Substitutions in a minibinder against flagellar FliJ protein

Target, flagellar FliJ protein from the FCB group: MRKFQFRFQRVYELKERLEDVRRATLGEAVSALETDRQELRRIEEARGERREASRGEAGQQLDPGLLQLASNFGLRLERESGEQEEQVRLAQTVADEKRDELVEATRDRKVFEILRDRAAATHRKQAQRQELRTLDELGGQQHHRKETDED

Starting binder: STPADRVAEFIERELDDFLDRLDDPSSEPADQLNALFARIRRRLIAAYGKEELREIARELAARDGENKLFYDVVVAVIERAVEDIEAAEQ

Folding the sequences together gives this model.
């Protein structure tokens, strides 16, 4: 009983690898969310530029064809903004799910880490008791020590 | 046999069977292990009530001896199953 072996070492190692996978998938989800947020910012910037341009055209523009094209473009940007807001919301939900999965994987790995540490401590204590028994047998009579073996 | 004995034997068989097929893991073996524990928890929830699971966990946690480490693993699995029940009650 001198060499410690953790019965569930392979399970612990798999939990570590699952944690690593969950960390990577969270990173991907966060990156995708940021990409979607950048697209929303681009659309909102275009809407802001359109509002400023429309404000300058009010009361002065005489070309009905250009006014029609400008109005149609504004309506398209409004629809795209709403669609992109939904994409951001969905990407946020995915990132939150991946974060929760990582938290659970970390917890699982920590449970087996605690169990390994507990088993290692028990093994060290047992090995110490065995060594003390061996030394007592080499140095003297065994019977007098019987009641102290439980420590 | 007691419910605690049956649960411990069930989990032991499931883990041993999985470990016997295990090579050094990739992300797919780790996902399979996660799925195994999820299936074990579903089976426990289907077979036992929340208070019965708590009683089983208390009995196993009180056990001593050479199988103490394994019983601690089983207790951790049962406690997660109880948490799943409580989350569903929200």
């Amino acid at each position: 009983m001198r060499k410690f072996q953790f019965r569930f070492q392979r399970v612990y190692e798999l939990k570590e690898r699952l944690e690593d996978v969950r960390r990577a998938t969270l990173g991907e989800a966060v990156s995708a969310l940021e990409t979607d947020r950048q697209e929303l910012r681009r659309i909102e910037e275009a809407r802001g530029e359109r509002r400023e341009a429309s404000r300058g055209e009010a009361g002065q523009q005489l070309d009905p064809g250009l006014l029609q094209l400008a109005s149609n473009f504004g309506l398209r940007l409004e629809r795209e903004s709403g669609e992109q807001e939904e994409q951001v919301r969905l990407a946020q939900t995915v990132a939150d799910e991946k974060r929760d999965e990582l938290v659970e994987a970390t917890r699982d790995r920590k449970v087996f880490e605690i169990l390994r540490d507990r088993a290692a401590a028990t093994h060290r204590k047992q090995a110490q008791r065995q060594e003390l028994r061996t030394l007592d047998e080499l140095g003297g009579q065994q019977h007098h020590r019987k009641e102290t073996d439980e420590d | 046999s007691t419910p605690a004995d049956r649960v411990a034997e069930f989990i032991e068989r499931e883990l041993d069977d999985f470990l016997d097929r295990l090579d050094d893991p990739s992300s797919e073996p780790a996902d399979q292990l996660n799925a195994l524990f999820a299936r074990i928890r579903r089976r426990l929830i289907a077979a036992y009530g929340k208070e019965e699971l708590r009683e089983i966990a208390r009995e196993l946690a009180a056990r001593d001896g050479e199988n103490k480490l394994f019983y601690d693993v089983v207790v951790a699995v049962i406690e997660r199953a109880v948490e799943d029940i409580e989350a569903a009650e929200q």

Every structure and binding outcome described here is computed rather than measured.

The binder's Phe70, in helix 4, rests against target Phe8. Is asparagine in its place predicted to be tolerated without loss of affinity?

Yes, predicted affinity is about unchanged, and the starting design remains the baseline. Asn70 hydrogen-bonds to target Arg7, which loses its salt bridge to binder Glu12. New contacts elsewhere, with target Arg10 and Phe112, may help offset the missing ring.

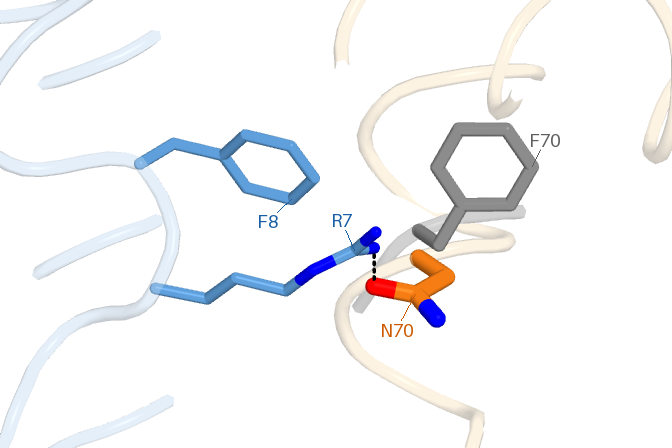
Asparagine in place of Phe70 near target Arg7 and Phe8, with the old side chain gray, the new one orange and target residues blue. In every panel, a dashed line is a polar contact in that particular model; the text goes by what most predictions agree on, which may be fewer bonds.

In binder helix 4, Asp72 touches target Leu115 and pairs with Arg118, while Arg80 forms salt bridges to target Glu104 and Asp108. With glutamate in place of Asp72 and asparagine in place of Arg80, is binding predicted to be stronger?

No, it is predicted to be far weaker, and the baseline stays. No reliable complex emerges. Losing the charge at position 80 is a plausible cause, though neither substitution is tested alone.

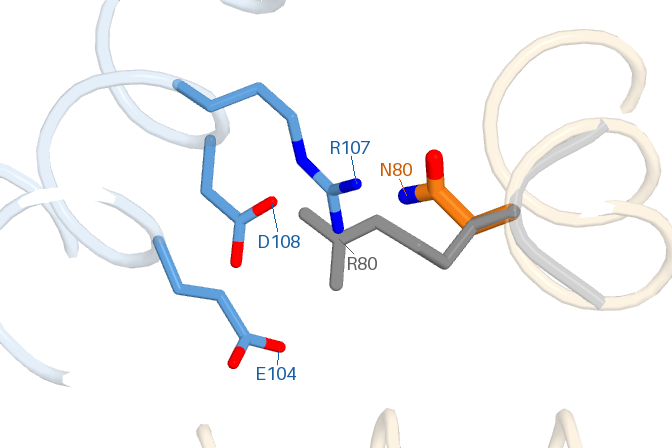
Asparagine in place of Arg80, with target Glu104, Arg107 and Asp108.

The binder's loop residue Leu22 contacts target Arg10 and Leu14, and its Leu69, in helix 4, meets target Phe6, Phe8 and Leu115. True or false: with valine in place of Leu22 and glutamine in place of Leu69, predicted binding falls below the baseline.

False; predicted binding improves, and this becomes the baseline. Val22 still touches target Arg10, while Gln69 meets target Ala119 and hydrogen-bonds to the backbone of Arg7. An amide may suit the exposed backbone of this target loop, but either substitution could be responsible.

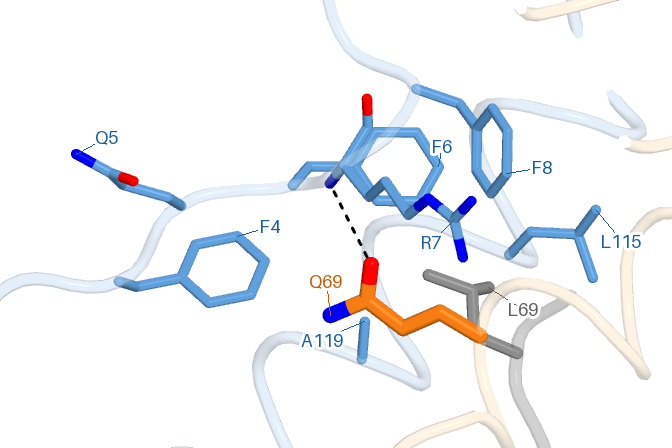
Glutamine in place of Leu69, with target Phe6, Arg7, Phe8, Leu115 and Ala119.

Binder Phe18, in helix 1, lies against target Leu14, and binder Phe37, in helix 2, against target Val11 and Lys15. Does leucine in place of each make a stronger predicted binder?

No, a far weaker one in the model, so neither is kept. The binder cannot be placed with confidence. Removing both rings may leave too little bulk to support its contact face.

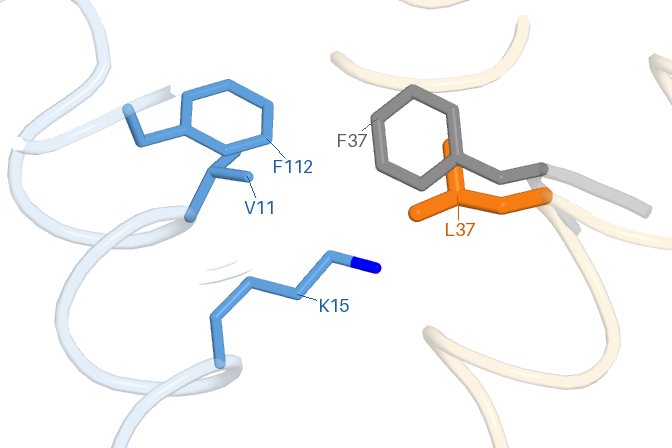
Leucine in place of Phe37, with target Val11, Lys15 and Phe112.

Binder Leu15, in helix 1, grazes target Phe8, while binder Arg80 pairs with target Glu104 and Asp108. With tryptophan in place of Leu15 and tyrosine in place of Arg80, which way does predicted binding move, if at all?

Sharply downward, and the baseline stands. No dependable arrangement is predicted. Tyrosine cannot form arginine's salt bridges, and tryptophan may crowd its neighbours; either could explain the drop.

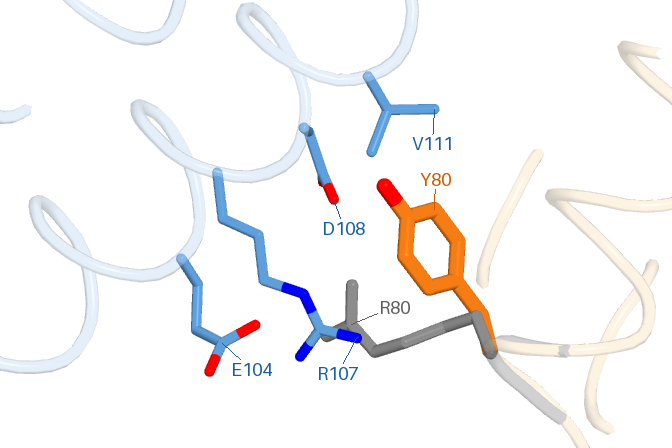
Tyrosine in place of Arg80, overlaid on the earlier design's pose, with target Glu104, Arg107, Asp108 and Val111.

Binder Ala30, in helix 2, sits against target Arg17 and Leu18, whereas the binder's loop residue Tyr48 has no lasting target contact. Are proline in place of Ala30 and phenylalanine in place of Tyr48 tolerated without loss of predicted affinity?

No, much of the predicted affinity is lost, and both are dropped. Pro30 touches the same residues and Phe48 gains no steady partner, so contacts do not explain the result. Proline, lacking a backbone amide hydrogen, may disturb the helix.

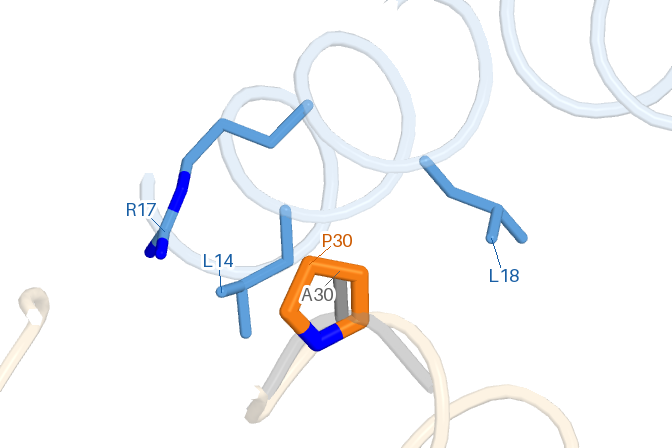
Proline in place of Ala30, with target Leu14, Arg17 and Leu18.

Binder Leu33, in helix 2, nestles among target Val11, Leu14 and Lys15, and binder Glu83, in helix 4, pairs with target Arg107. Is a variant with methionine in place of Leu33 and aspartate in place of Glu83 predicted to bind more strongly?

No, it appears comparable, leaving the baseline unchanged. Both new residues keep the same partners, probably because one remains hydrophobic and the other acidic.

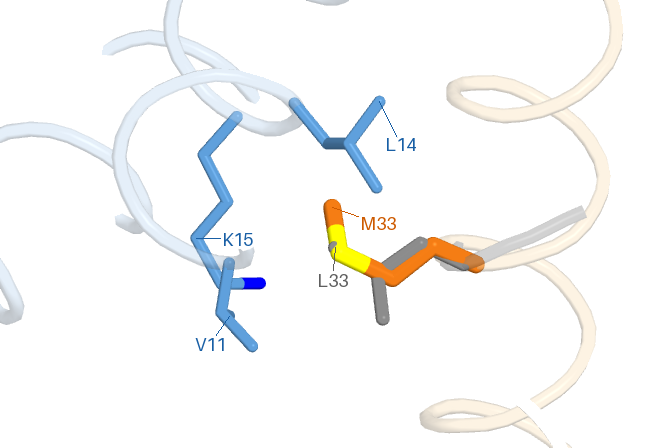
Methionine in place of Leu33, with target Val11, Leu14 and Lys15.

The binder's Val22 leans on target Arg10. True or false: with tryptophan in place of Val22, the binder is expected to bind less well than the baseline.

True, predicted binding weakens, and valine stays. Trp22 reaches target Leu14 as well as Arg10, but binder Leu19 loses contact with target Val11. The large ring may gain its reach at the expense of neighbouring packing.

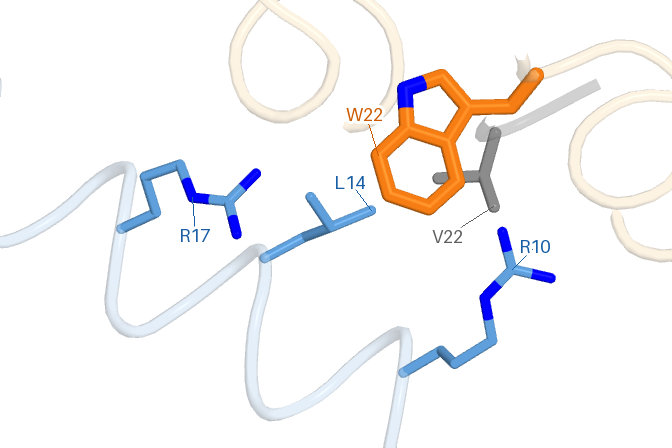
Tryptophan in place of Val22, with target Arg10, Leu14 and Arg17.

Binder Asp31, in helix 2, forms a salt bridge with target Arg22. Does valine in place of Asp31 give a stronger predicted binder?

Yes, stronger in the model, and it becomes the baseline. Val31 only brushes target Leu18 and Val21. Binder Pro25 and Asn67 gain contacts with target Leu14 and Arg7 respectively, while binder Phe18 and Val22 lose packing. A nonpolar residue may suit this hydrophobic patch, though such light contact hardly explains the whole gain.

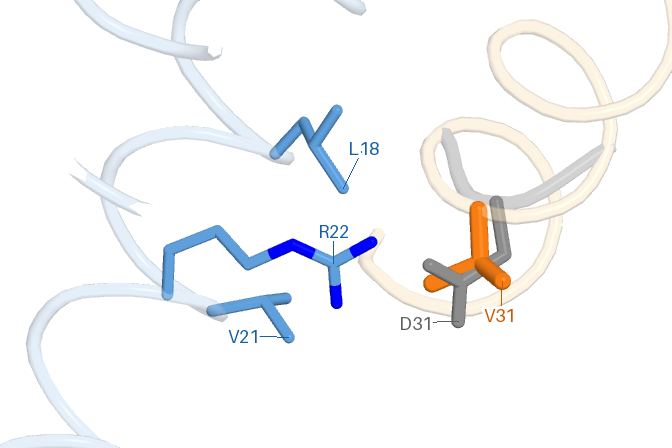
Valine in place of Asp31, with target Leu18, Val21 and Arg22.

Binder Pro29, in helix 2, lightly touches target Leu14, and binder Phe70 meets target Phe8. With alanine in place of Pro29 and leucine in place of Phe70, what is the direction of any change?

Upward: predicted binding improves, and both join the baseline. Each keeps its predecessor's contact. In binder helix 1, Glu12 and Asp16 gain contacts with target Arg7, and Leu15 settles against target Phe8, while the previous trial's gains at Pro25 and Asn67 disappear. Helix 1 may now fit more closely, though neither substitution can be credited alone.

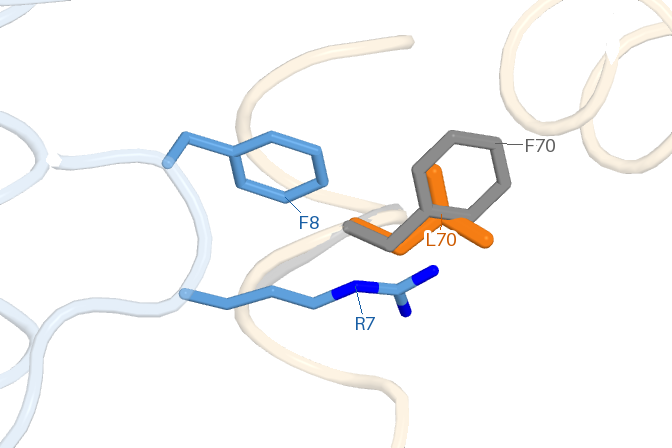
Leucine in place of Phe70, with target Arg7 and Phe8.

The binder's loop residue Asp23 skims target Arg10, and its Leu70 contacts target Phe8. Are glutamine in place of Asp23 and methionine in place of Leu70 tolerated?

Yes, with predicted affinity about unchanged, so the baseline stays. Both contacts persist, suggesting that methionine covers the target's ring much as leucine does.

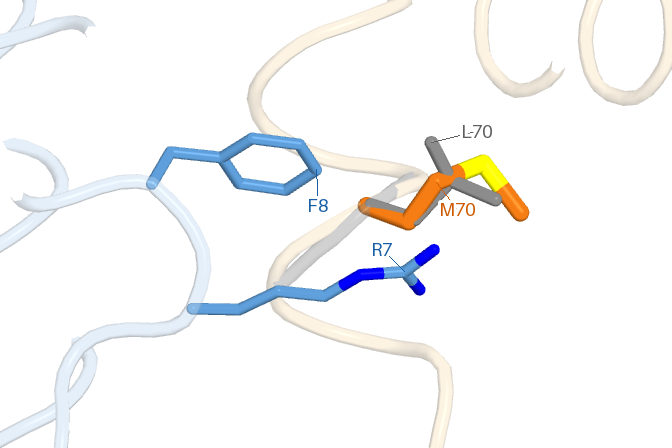
Methionine in place of Leu70, with target Arg7 and Phe8.

Binder Leu19, in helix 1, touches target Arg10 and Val11 and makes a backbone hydrogen bond to that arginine; binder Leu33 touches target Val11 and Leu14. Are isoleucine in place of Leu19 and glutamine in place of Leu33 predicted to strengthen binding?

No, it appears comparable, and neither is adopted. Both keep their packing partners. Ile19 loses the hydrogen bond, while Gln33 gains one to the backbone of target Val11, so the effects may cancel.

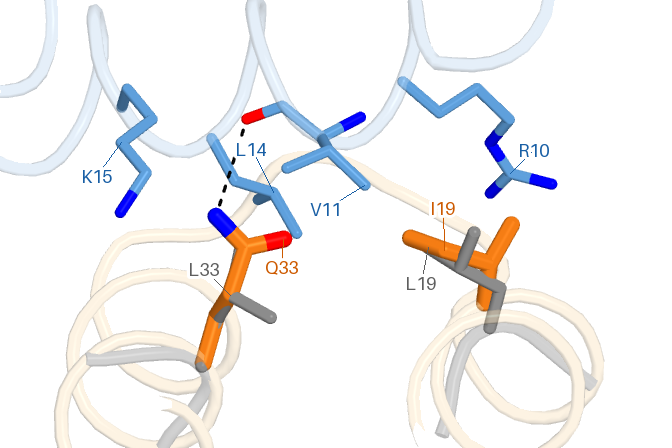
Isoleucine in place of Leu19 and glutamine in place of Leu33, with target Arg10, Val11, Leu14 and Lys15.

Binder Glu12 forms a salt bridge with target Arg7, and binder Arg80 pairs with target Glu104 and Asp108 near the like-charged Arg107. True or false: glutamine in place of Glu12 and lysine in place of Arg80 weaken predicted binding.

False; it is predicted to be about as good, and the baseline holds. Gln12 hydrogen-bonds to target Arg7, which loses its salt bridge to binder Asp16 but gains contacts with binder Asn67 and Gln69. Lys80 keeps both acidic partners, supporting the inference that positive charge matters here.

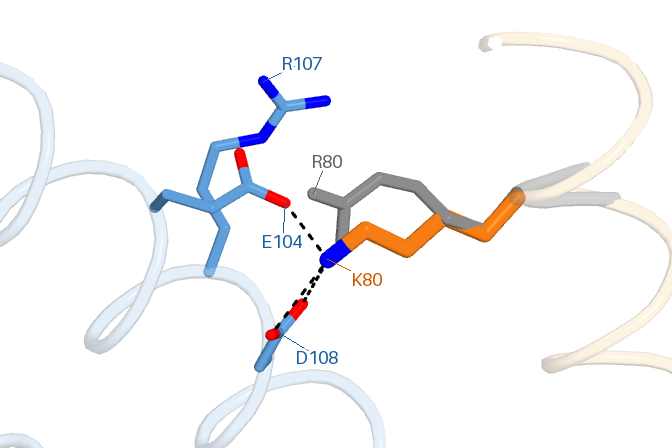
Lysine in place of Arg80, with target Glu104, Arg107 and Asp108.

Binder Ser27, in helix 2, grazes target Arg17 and Val21, and binder Asn67, in a loop, just reaches target Arg7. Do proline in place of Ser27 and arginine in place of Asn67 make a stronger predicted binder?

No, it is modelled to bind about as well, and neither is kept. Pro27 brushes target Val21, and Arg67 brings a like charge near target Arg7. Both positions may be too peripheral to matter much.

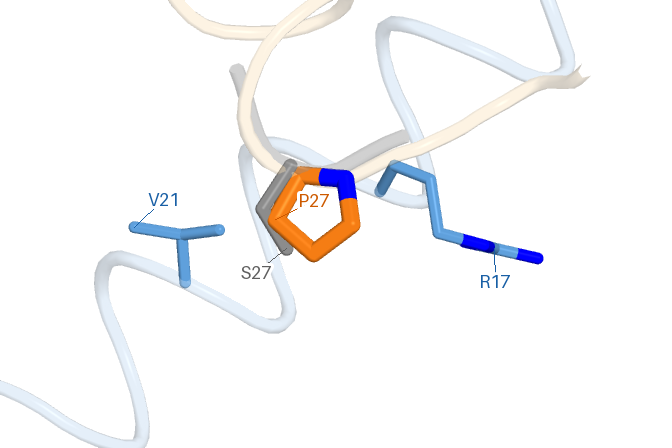
Proline in place of Ser27, with target Arg17 and Val21.

Binder Phe37 covers target Val11 and Lys15, and binder Glu83 pairs with target Arg107. With isoleucine in place of Phe37 and aspartate in place of Glu83, which way does predicted binding shift, if at all?

Neither way appreciably, and the baseline remains. Ile37 only skims target Lys15, Asp83 has no steady partner, and binder Val73 loses contact with target Leu115. Both ring and salt bridge seem dispensable here, so the earlier double-leucine result cannot simply be blamed on losing Phe37.

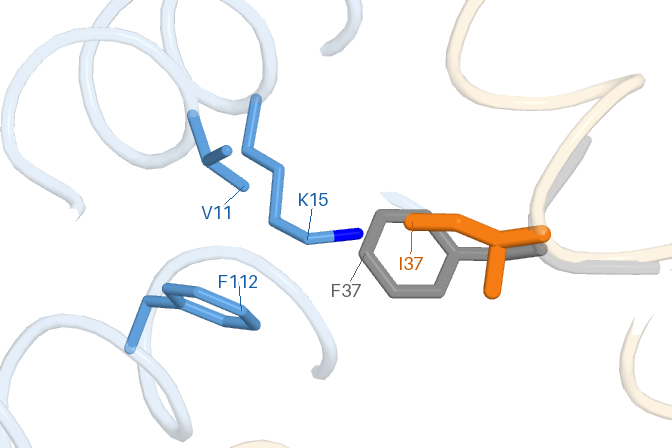
Isoleucine in place of Phe37, with target Val11, Lys15 and Phe112.

The best design carries Val22, Ala29, Val31, Gln69 and Leu70, has a confidently modelled interface, and is predicted to bind far better than the start: STPADRVAEFIERELDDFLDRVDDPSSEAAVQLNALFARIRRRLIAAYGKEELREIARELAARDGENKQLYDVVVAVIERAVEDIEAAEQ

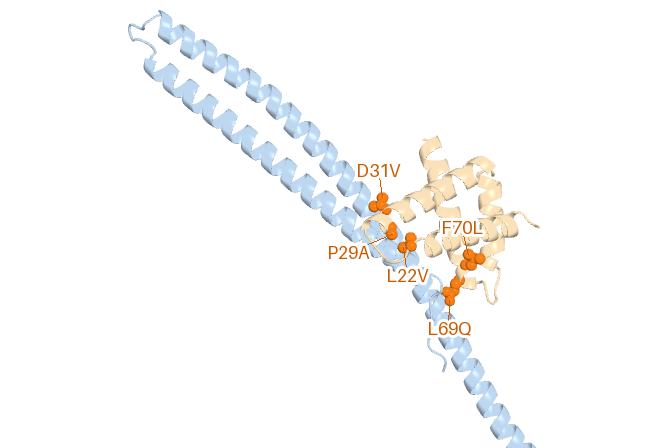
The final complex, with the target pale blue, the binder pale orange and side chains that differ from the start as orange spheres.

The predictions favor a hydrophobic centre, with binder Leu19, Ala30, Leu33 and Phe37 along the target helix bearing Val11, Leu14 and Leu18, and binder Leu15, Leu70 and Val73 around target Phe8. Position 33 also accepts methionine or glutamine, and position 70 methionine. Polar contacts surround this centre: binder Glu12, Asp16 and Gln69 engage target Arg7, binder Asp72 pairs with target Arg118, and arginine or lysine at position 80 meets target Glu104 and Asp108.

They also favor valine over aspartate at binder position 31 and a compact residue over tryptophan at 22. On the less certain evidence of paired substitutions, they argue against an uncharged residue at 80, proline at 30, and shrinking Phe18 and Phe37 together.